The starting design is a 63-residue minibinder against (3R)-hydroxymyristoyl-[acyl-carrier-protein] dehydratase from Bacteroidota. It lays its first helix across a largely hydrophobic patch, while a short strand and the loops around it sit beside one of the target's strands. All structures and binding changes described here are computational predictions, not experimental observations.

Target sequence: MLIEGLYSVESFEKEGKNVTATVKLNAAHDVFKGHFPGNPVMPGVCMIQIIKELTEQATEKMLFLSVATNVKFMAIINPEKNDTIQLKLTITEEEAIVKVKNTTTFDDTLALKLSATFNILT

Starting design: DLEFDFDFFGGPVDPEKYSRLRLRYILQDLKYLVIFLKEQGASERRIRQAERNYQRVKDYLAQ

Structure prediction before any mutation:
């Protein structure tokens, strides 16, 4: 699996529709060898997979990505420079879908904003 | 400032919308998108759409 061993969840707090999670990134992961040699940059699809997995943890549902929109990278996430990121998720469950809005930060830097819609697998 | 919309199912990526630097990031994300879709068990149609976008951006950057 592409992201096996990429991150670990250091903390996970759910309050209503809101989740705050802190994850630690593995800068030695194979995904960074091709992205980019000597300058690791967190790929956007890896962030979407992390968000998917955190949302599955929060909702206790199996999810399939339908669409991701408004994906804005404001800063590059280099796991050799900043290996700890915080994700804030707002999760809305509907009958057959789950919608998520995410902001991702490291230290005081806003790095990513995105919205995703997942289909629920039953 | 590396802003872009990432629409997994929205049809062809237009390489002319992005700088060459952004296209290199998009190309790598499309590579990982193909892998992600295969692992998620997506349809062959979705996988081939992502593969076509990958090739489109790759060919553009090779010019």
């Amino acid at each position: 699996m592409l992201i096996e061993g990429l991150y670990s969840v250091e903390s996970f707090e759910k309050e209503g529709k809101n989740v705050t999670a802190t994850v630690k990134l593995n800068a030695a992961h194979d995904v960074f060898k091709g992205h980019f040699p000597g300058n690791p940059v967190m790929p956007g699809v890896c962030m979407i997979q992390i968000i998917k997995e955190l949302t599955e943890q929060a909702t206790e549902k199996m999810l399939f990505l339908s669409v991701a929109t408004n994906v804005k990278f404001m800063a590059i996430i280099n796991p050799e420079k900043n290996d700890t990121i915080q994700l804030k998720l707002t999760i809305t469950e509907e009958e057959a879908i789950v919608k998520v809005k995410n902001t991702t930060t490291f230290d005081d830097t806003l790095a990513l904003k995105l919205s995703a819609t997942f289909n629920i697998l039953t | 400032d590396l802003e872009f919309d990432f629409d997994f199912f929205g049809g062809p990526v237009d390489p002319e919308k992005y700088s060459r630097l952004r296209l290199r990031y998009i190309l790598q994300d499309l590579k990982y998108l193909v892998i992600f879709l295969k692992e998620q068990g997506a349809s062959e149609r979705r996988i081939r759409q992502a593969e076509r976008n990958y090739q489109r951006v790759k060919d553009y950057l090779a010019q």

The target's Val45 is central, surrounded by the binder's Phe8, Tyr32, Leu33 and Phe36, while binder Asp29 hydrogen-bonds to the target backbone at Gly44 and Val45. Off to one side, binder Phe4 rests against target Phe73.

## Trial 1: Q40D

The modeled complex suggests that Q40D tightens binding relative to the starting design. On the binder's first helix, Gln40 touched target Phe64 and hydrogen-bonded to the backbone of Leu65. Asp40 keeps the Phe64 contact and trades the hydrogen bond for a salt bridge with target Lys52. That charge pairing is the likely source of the gain, and the mutation is carried forward.

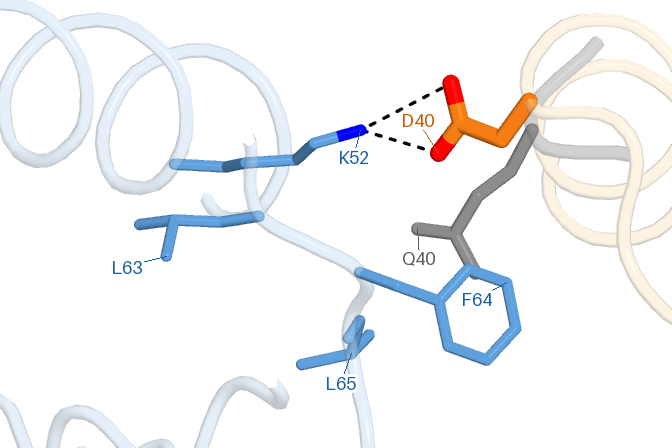
Q40D near target Lys52, Phe64 and Leu65, with the old side chain in gray, the new one in orange and target residues in blue. Here and below, any dashes link polar atoms that lie close in one sampled model; the description keeps to bonds found in a majority of the models.

## Trial 2: F36W

My read on the prediction for F36W is a probable loss in affinity against the best design so far. The binder's helical Phe36 nestled among target Leu2, Ile3, Val45, Cys46 and Gln49. Tryptophan adds a hydrogen bond to Gln49 and reaches Leu65, but leaves Leu2, Ile3 and Cys46 behind. The larger ring may not fit the same recess, so Phe36 stays.

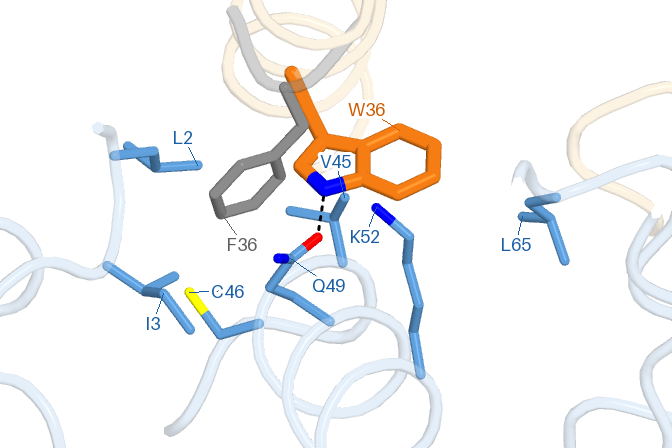
F36W among target Leu2, Ile3, Val45, Cys46, Gln49 and Leu65.

## Trial 3: L21R+Q28F+Y32F

When introduced into the binder's first helix, L21R+Q28F+Y32F is predicted to improve binding. Gln28 touched only target His35, whereas Phe28 spreads across the target's Gly34, His35 and Phe36. Binder Phe32, lacking tyrosine's hydroxyl, loses the hydrogen bond to target Val31 and the contact with Val45, but stays against Leu2, Val31 and Pro43. Position 21 makes no lasting contact either way. The new ring at 28 is a plausible contributor, though the effects cannot be separated. All three mutations are kept.

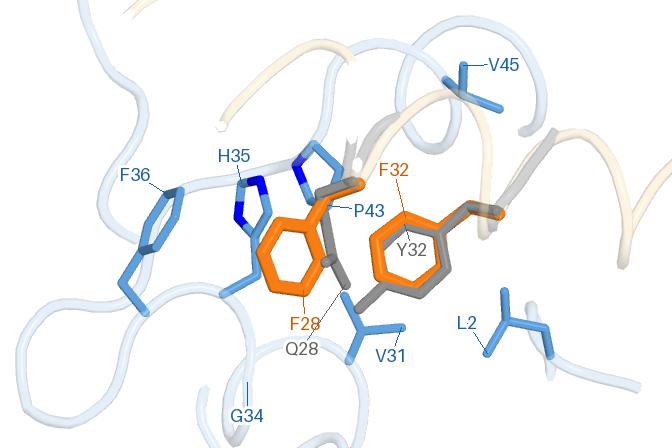
Y32F and Q28F with target Leu2, Val31, Gly34, His35, Phe36 and Pro43.

## Trial 4: E3D+F8V+Y25M+D40N

Modeling suggests that E3D+F8V+Y25M+D40N greatly loosens binding compared with the best design so far. The binder can no longer be placed reliably, so only the old contacts offer clues. Its Glu3 touched target Lys72, Phe8 covered target Val45, Ile48 and Ala68, and Tyr25 lay against target Phe36 and Val41. Removing two rings along with the charge that paired with target Lys52 may be too much at once. The set is dropped.

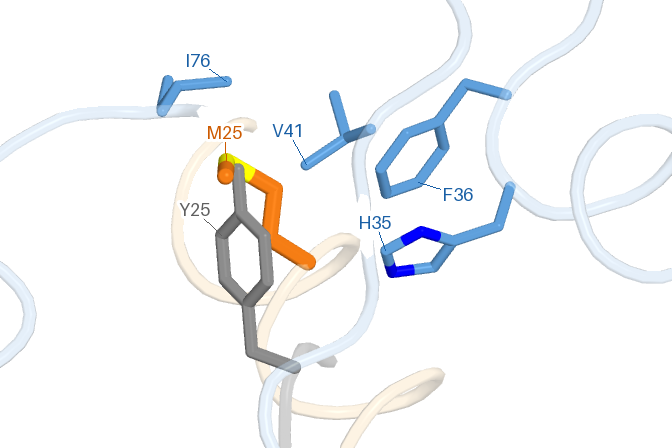
Y25M near target His35, Phe36, Val41 and Ile76.

## Trial 5: D5E+F8Y+D29E+F36V

Here's my read on D5E+F8Y+D29E+F36V: probably a gain in affinity, going by the model. On the binder's strand, Glu5 reaches target Lys72, where the shorter Asp5 only skimmed the surface. Binder Tyr8 keeps target Val45 and Ile48 and exchanges Ala68 for Val71. Glu29 preserves the hydrogen bonds to the target backbone, and the smaller Val36 still meets target Leu2, Val45 and Gln49.

Binder Phe4 also gains a backbone hydrogen bond with target Phe73, which hints at better strand pairing. No single mutation can take the credit, and all four go forward.

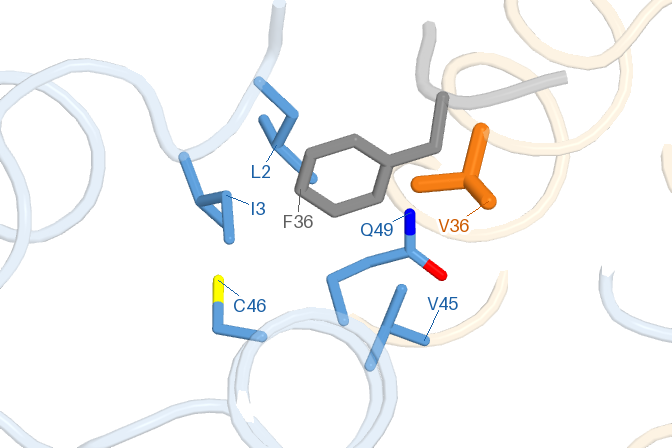
F36V among target Leu2, Ile3, Val45, Cys46 and Gln49.

## Trial 6: D7Q

Placed in the binder's strand, D7Q has essentially no effect on predicted binding. Asp7 only grazed target Ala68, while Gln7 lies against target Asn70 and hydrogen-bonds to it. A new hydrogen bond can be worth little when it replaces bonds to water, which may be the case here. Asp7 stays.

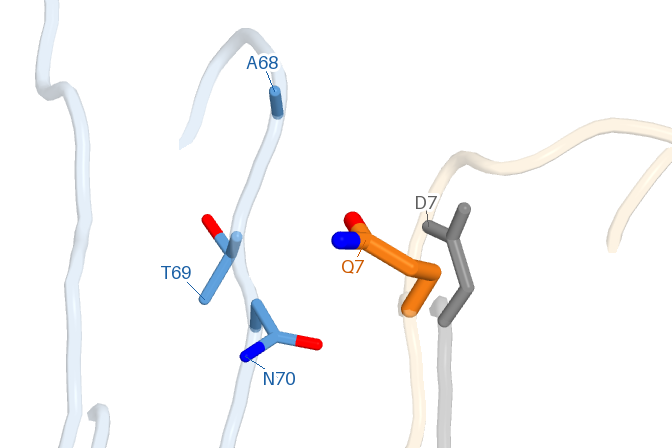
D7Q beside target Ala68, Thr69 and Asn70.

## Trial 7: F9R+R24A+F32Y+E39P

The model suggests that F9R+R24A+F32Y+E39P binds far more weakly than the best design so far, and it yields no trustworthy arrangement of the complex. Binder Phe9 had occupied a nonpolar patch of target Leu65, Val67 and Ala68, an unlikely home for arginine. Proline could distort the helix where Glu39 hydrogen-bonded to the backbone of target Leu2. Binder Arg24 was marginal to the interface, and Tyr32 restores a starting residue. The cause is not isolated, and none of these is kept.

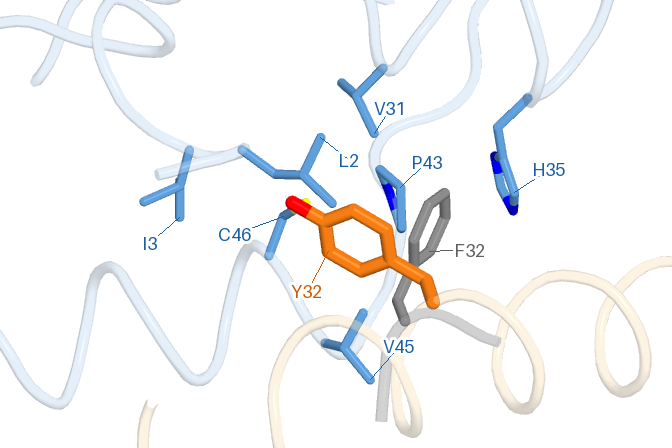
F32Y near target Leu2, Val31, His35, Pro43 and Val45.

## Trial 8: E5L+R24A+F32I+I35L

I read E5L+R24A+F32I+I35L as a large predicted loss in affinity, again with the binder's position left uncertain. Previously, binder Glu5 met target Lys72, Ile35 touched target Leu2, and Phe32 sat among target Leu2, His35, Pro43 and Val45. Losing a charge beside the lysine and replacing a flat ring with a branched side chain could both hurt. The design is left as it was.

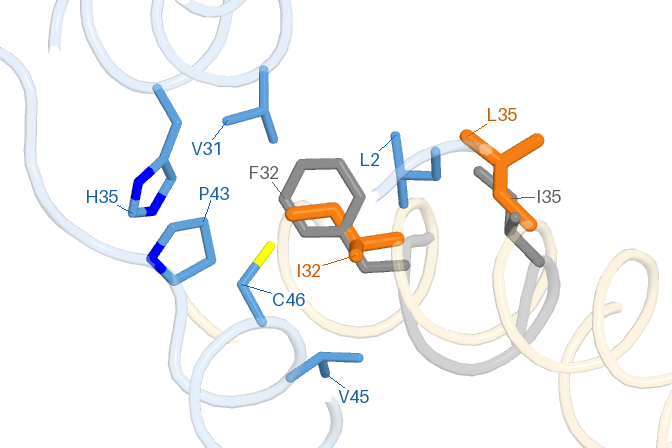
F32I and I35L with target Leu2, Val31, His35, Pro43 and Val45.

## Trial 9: E3Q+F4V+D40E

Introduced together, E3Q+F4V+D40E is expected to impair binding. Binder Phe4 lay against target Phe73 and shared a backbone hydrogen bond with it. Val4 makes no persistent contact, although neighboring Gln3 takes up backbone bonding to Phe73. On the helix, Glu40 retains the salt bridge to target Lys52 and adds hydrogen bonds to Gln49 and the Leu65 backbone. Those additions may fail to repay the lost ring, and the set is discarded.

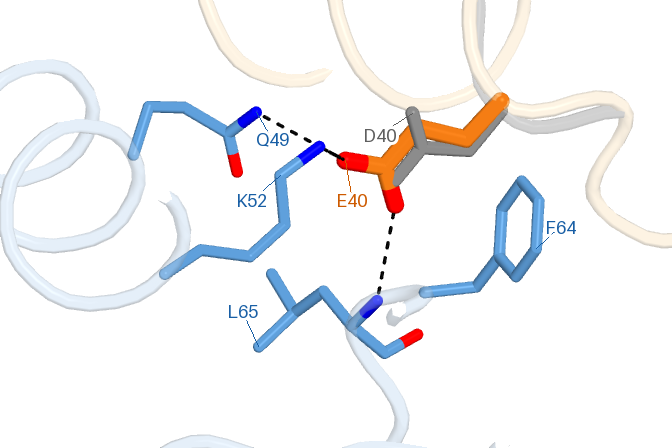
D40E with target Gln49, Lys52, Phe64 and Leu65.

## Trial 10: F32L

The modeled complex suggests that F32L loosens binding versus the best design so far. Leucine still touches target Leu2, Pro43 and Val45, but exchanges His35 for Val31. One helical turn away, binder Phe28 loses contact with target Phe36. Hydrophobicity alone seems insufficient at position 32, where a broad ring may fill the space better. Phe32 is retained.

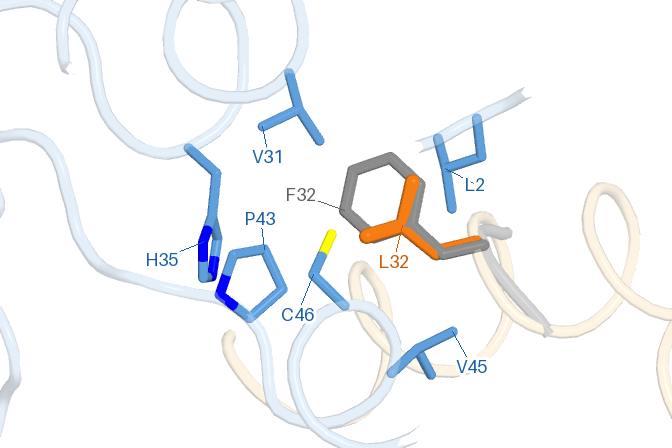
F32L among target Leu2, Val31, His35, Pro43 and Val45.

## Trial 11: F4M+F9V+F28E+E29Y

My read on F4M+F9V+F28E+E29Y is a steep fall in computed affinity, with no dependable bound structure to inspect. The binder gives up the rings that met target Phe73, the loop around Leu65 and the loop around His35. It also puts a bulky tyrosine where Glu29 hydrogen-bonded to the backbone of target Gly44 and Val45. Any of these could be costly, and none goes forward.

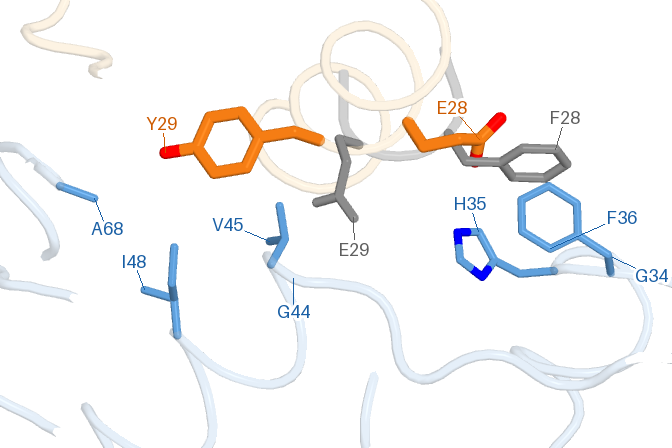
E29Y and F28E near target Gly34, His35, Phe36, Gly44 and Val45.

## Trial 12: Y8V

When introduced into the loop after the binder's strand, Y8V impairs predicted binding. Val8 makes a backbone hydrogen bond with target Thr69 but loses tyrosine's contacts with target Val45, Ile48 and Val71. Valine is probably too short to reach this hydrophobic surface, so Tyr8 stays.

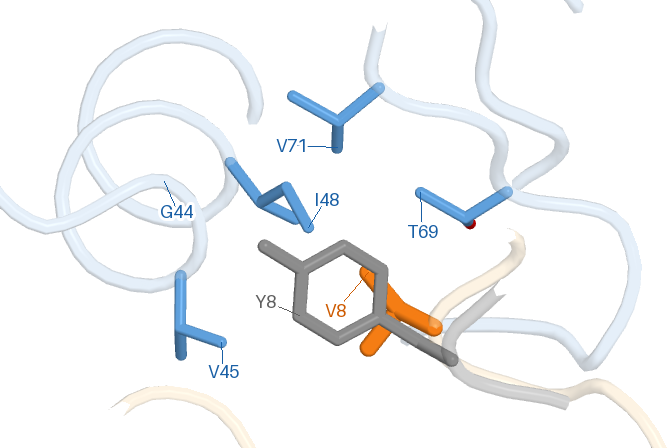
Y8V with target Val45, Ile48, Thr69 and Val71.

## Trial 13: E3D+E5Q+Y8F+D40Y

Modeling points to looser binding for E3D+E5Q+Y8F+D40Y than for the best design so far. Binder Asp3 gains a salt bridge with target Lys72, Gln5 still touches that lysine, and Phe8 adds target Phe73 to its neighbors. Tyr40 spreads over target Gln49, Lys52, Phe64 and Leu65, but cannot form the salt bridge that Asp40 did. The lost charges at 5 and 40 may matter, though the contacts do not clearly explain the result. The set is dropped.

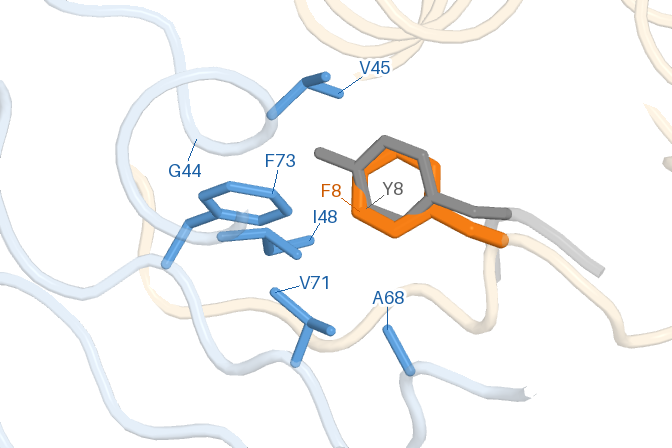
Y8F among target Val45, Ile48, Val71 and Phe73.

## Trial 14: R46L

Here's my read on R46L: a probable gain in modeled affinity. On the binder's second helix, Arg46 hydrogen-bonded to the backbone of target Ser66, while Leu46 merely brushes Val67. The new contacts appear elsewhere, as binder Glu5 and Asp7 both form hydrogen bonds with target Asn70. Removing the long arginine may let the strand settle more favorably, an indirect effect. The mutation is carried forward.

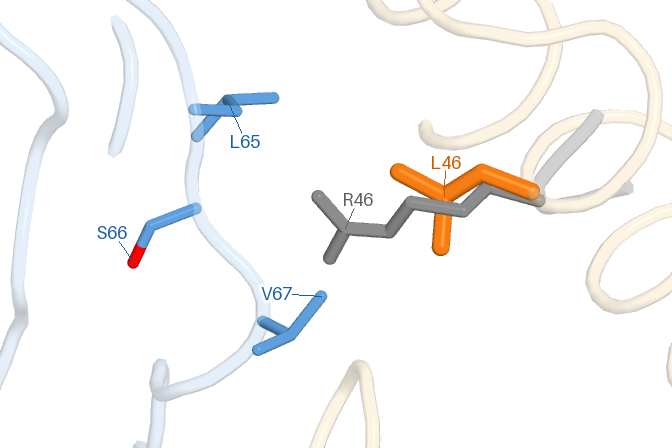
R46L beside target Leu65, Ser66 and Val67.

## Trial 15: D7S+Y8F+F28Y+E29D

In this binder, D7S+Y8F+F28Y+E29D is predicted to impair binding. Ser7 loses the strand's Asp7 hydrogen bond to target Asn70, and Phe8 has less contact with target Thr69, though their backbone bond survives. On the helix, Tyr28 gains a hydrogen bond to the backbone of target Gly34, and Asp29 maintains those to Gly44 and Val45. A looser fit along the strand is one possible explanation. None of the four is kept.

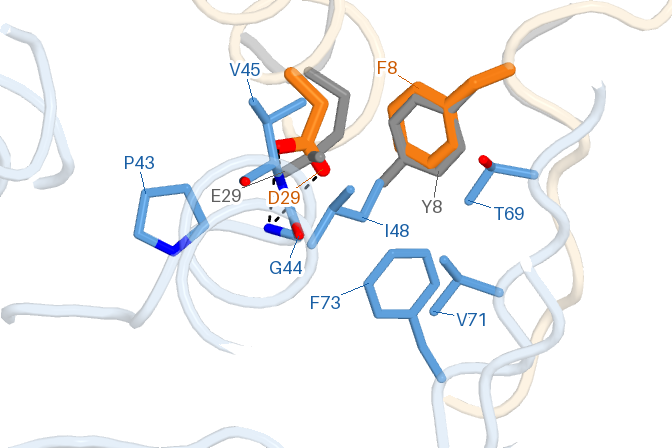
Y8F and E29D with target Gly44, Val45, Ile48, Thr69 and Val71.

## Trial 16: Y8F+F28H+E29D+F32Y

The modeled complex suggests that Y8F+F28H+E29D+F32Y weakens binding relative to the best design so far. Binder His28 keeps target His35 and Phe36 but loses Gly34, and Phe8 shifts some of its contact from target Thr69 to Phe73. Asp29 retains its hydrogen bonds, and Tyr32 has the same neighbors as Phe32. These small changes offer no clear cause. Y8F and E29D also appeared in the previous trial, but neither is tested alone. This set is discarded too.

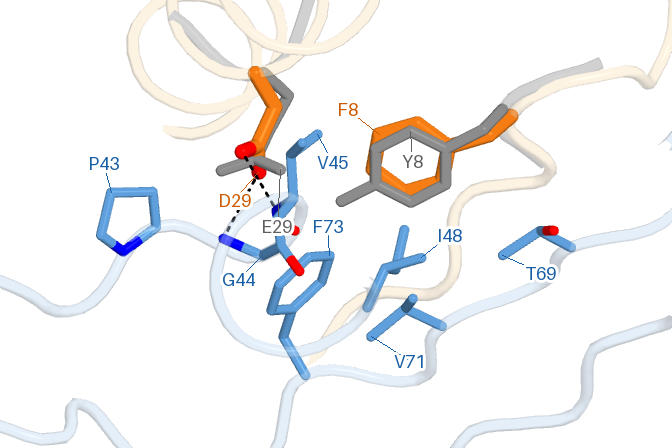
Y8F and E29D near target Gly44, Val45, Thr69, Val71 and Phe73.

## Trial 17: E5N

My read on E5N is a large loss in predicted affinity. Binder Glu5 hydrogen-bonded to target Asn70 and lay against Lys72, whereas the shorter, neutral Asn5 only skims Val71. Binder Asp7 loses its hold on Asn70 as well. Glutamate's reach, perhaps helped by its charge, appears to support a small polar network along the strand. Glu5 stays.

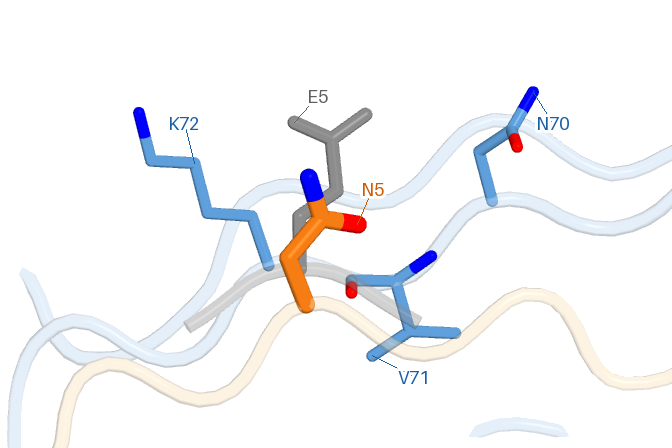
E5N beside target Asn70, Val71 and Lys72.

## The final design and what the target wants

The best design overall comes from trial 14. It carries D5E+F8Y+L21R+Q28F+D29E+Y32F+F36V+Q40D+R46L and is predicted to bind far better than the start, with a confidently modeled interface.

Final design: DLEFEFDYFGGPVDPEKYSRRRLRYILFELKFLVIVLKEDGASERLIRQAERNYQRVKDYLAQ

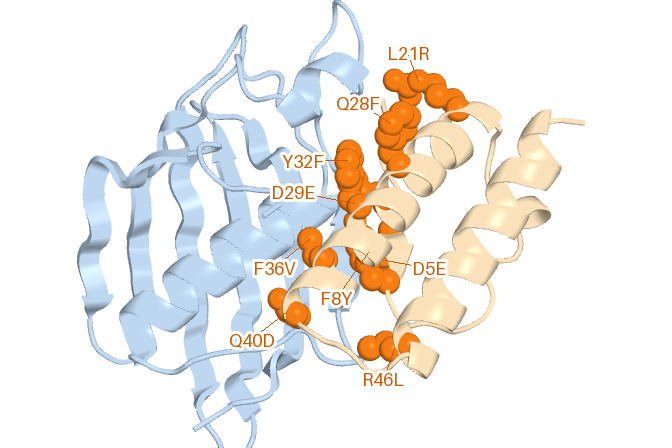
The final complex, with the target in pale blue, the binder in pale orange and the side chains that differ from the start as orange spheres.

The predictions favor a binder that pairs a strand with the target's Thr69 to Phe73 and lays a helix over Val45. Along that binder strand, they favor glutamate at 5 to reach target Asn70 and Lys72, while position 7 accepted aspartate or glutamine when the two were compared. Aromatic rings at binder positions 8 and 32 outperform the smaller aliphatic residues tested alone. Phenylalanines at 4, 9 and 28 also carry the interface, though their support comes from combined mutations.

On the binder's first helix, the predictions favor an acidic residue at 29 facing the backbone of target Gly44 and Val45, a hydrophobic residue smaller than tryptophan at 36, and aspartate at 40 beside target Lys52. On the second helix, they prefer leucine to arginine at 46. They argue against asparagine at 5, stripping several interface rings at once, and assuming that an extra hydrogen bond will make up for lost hydrophobic fit.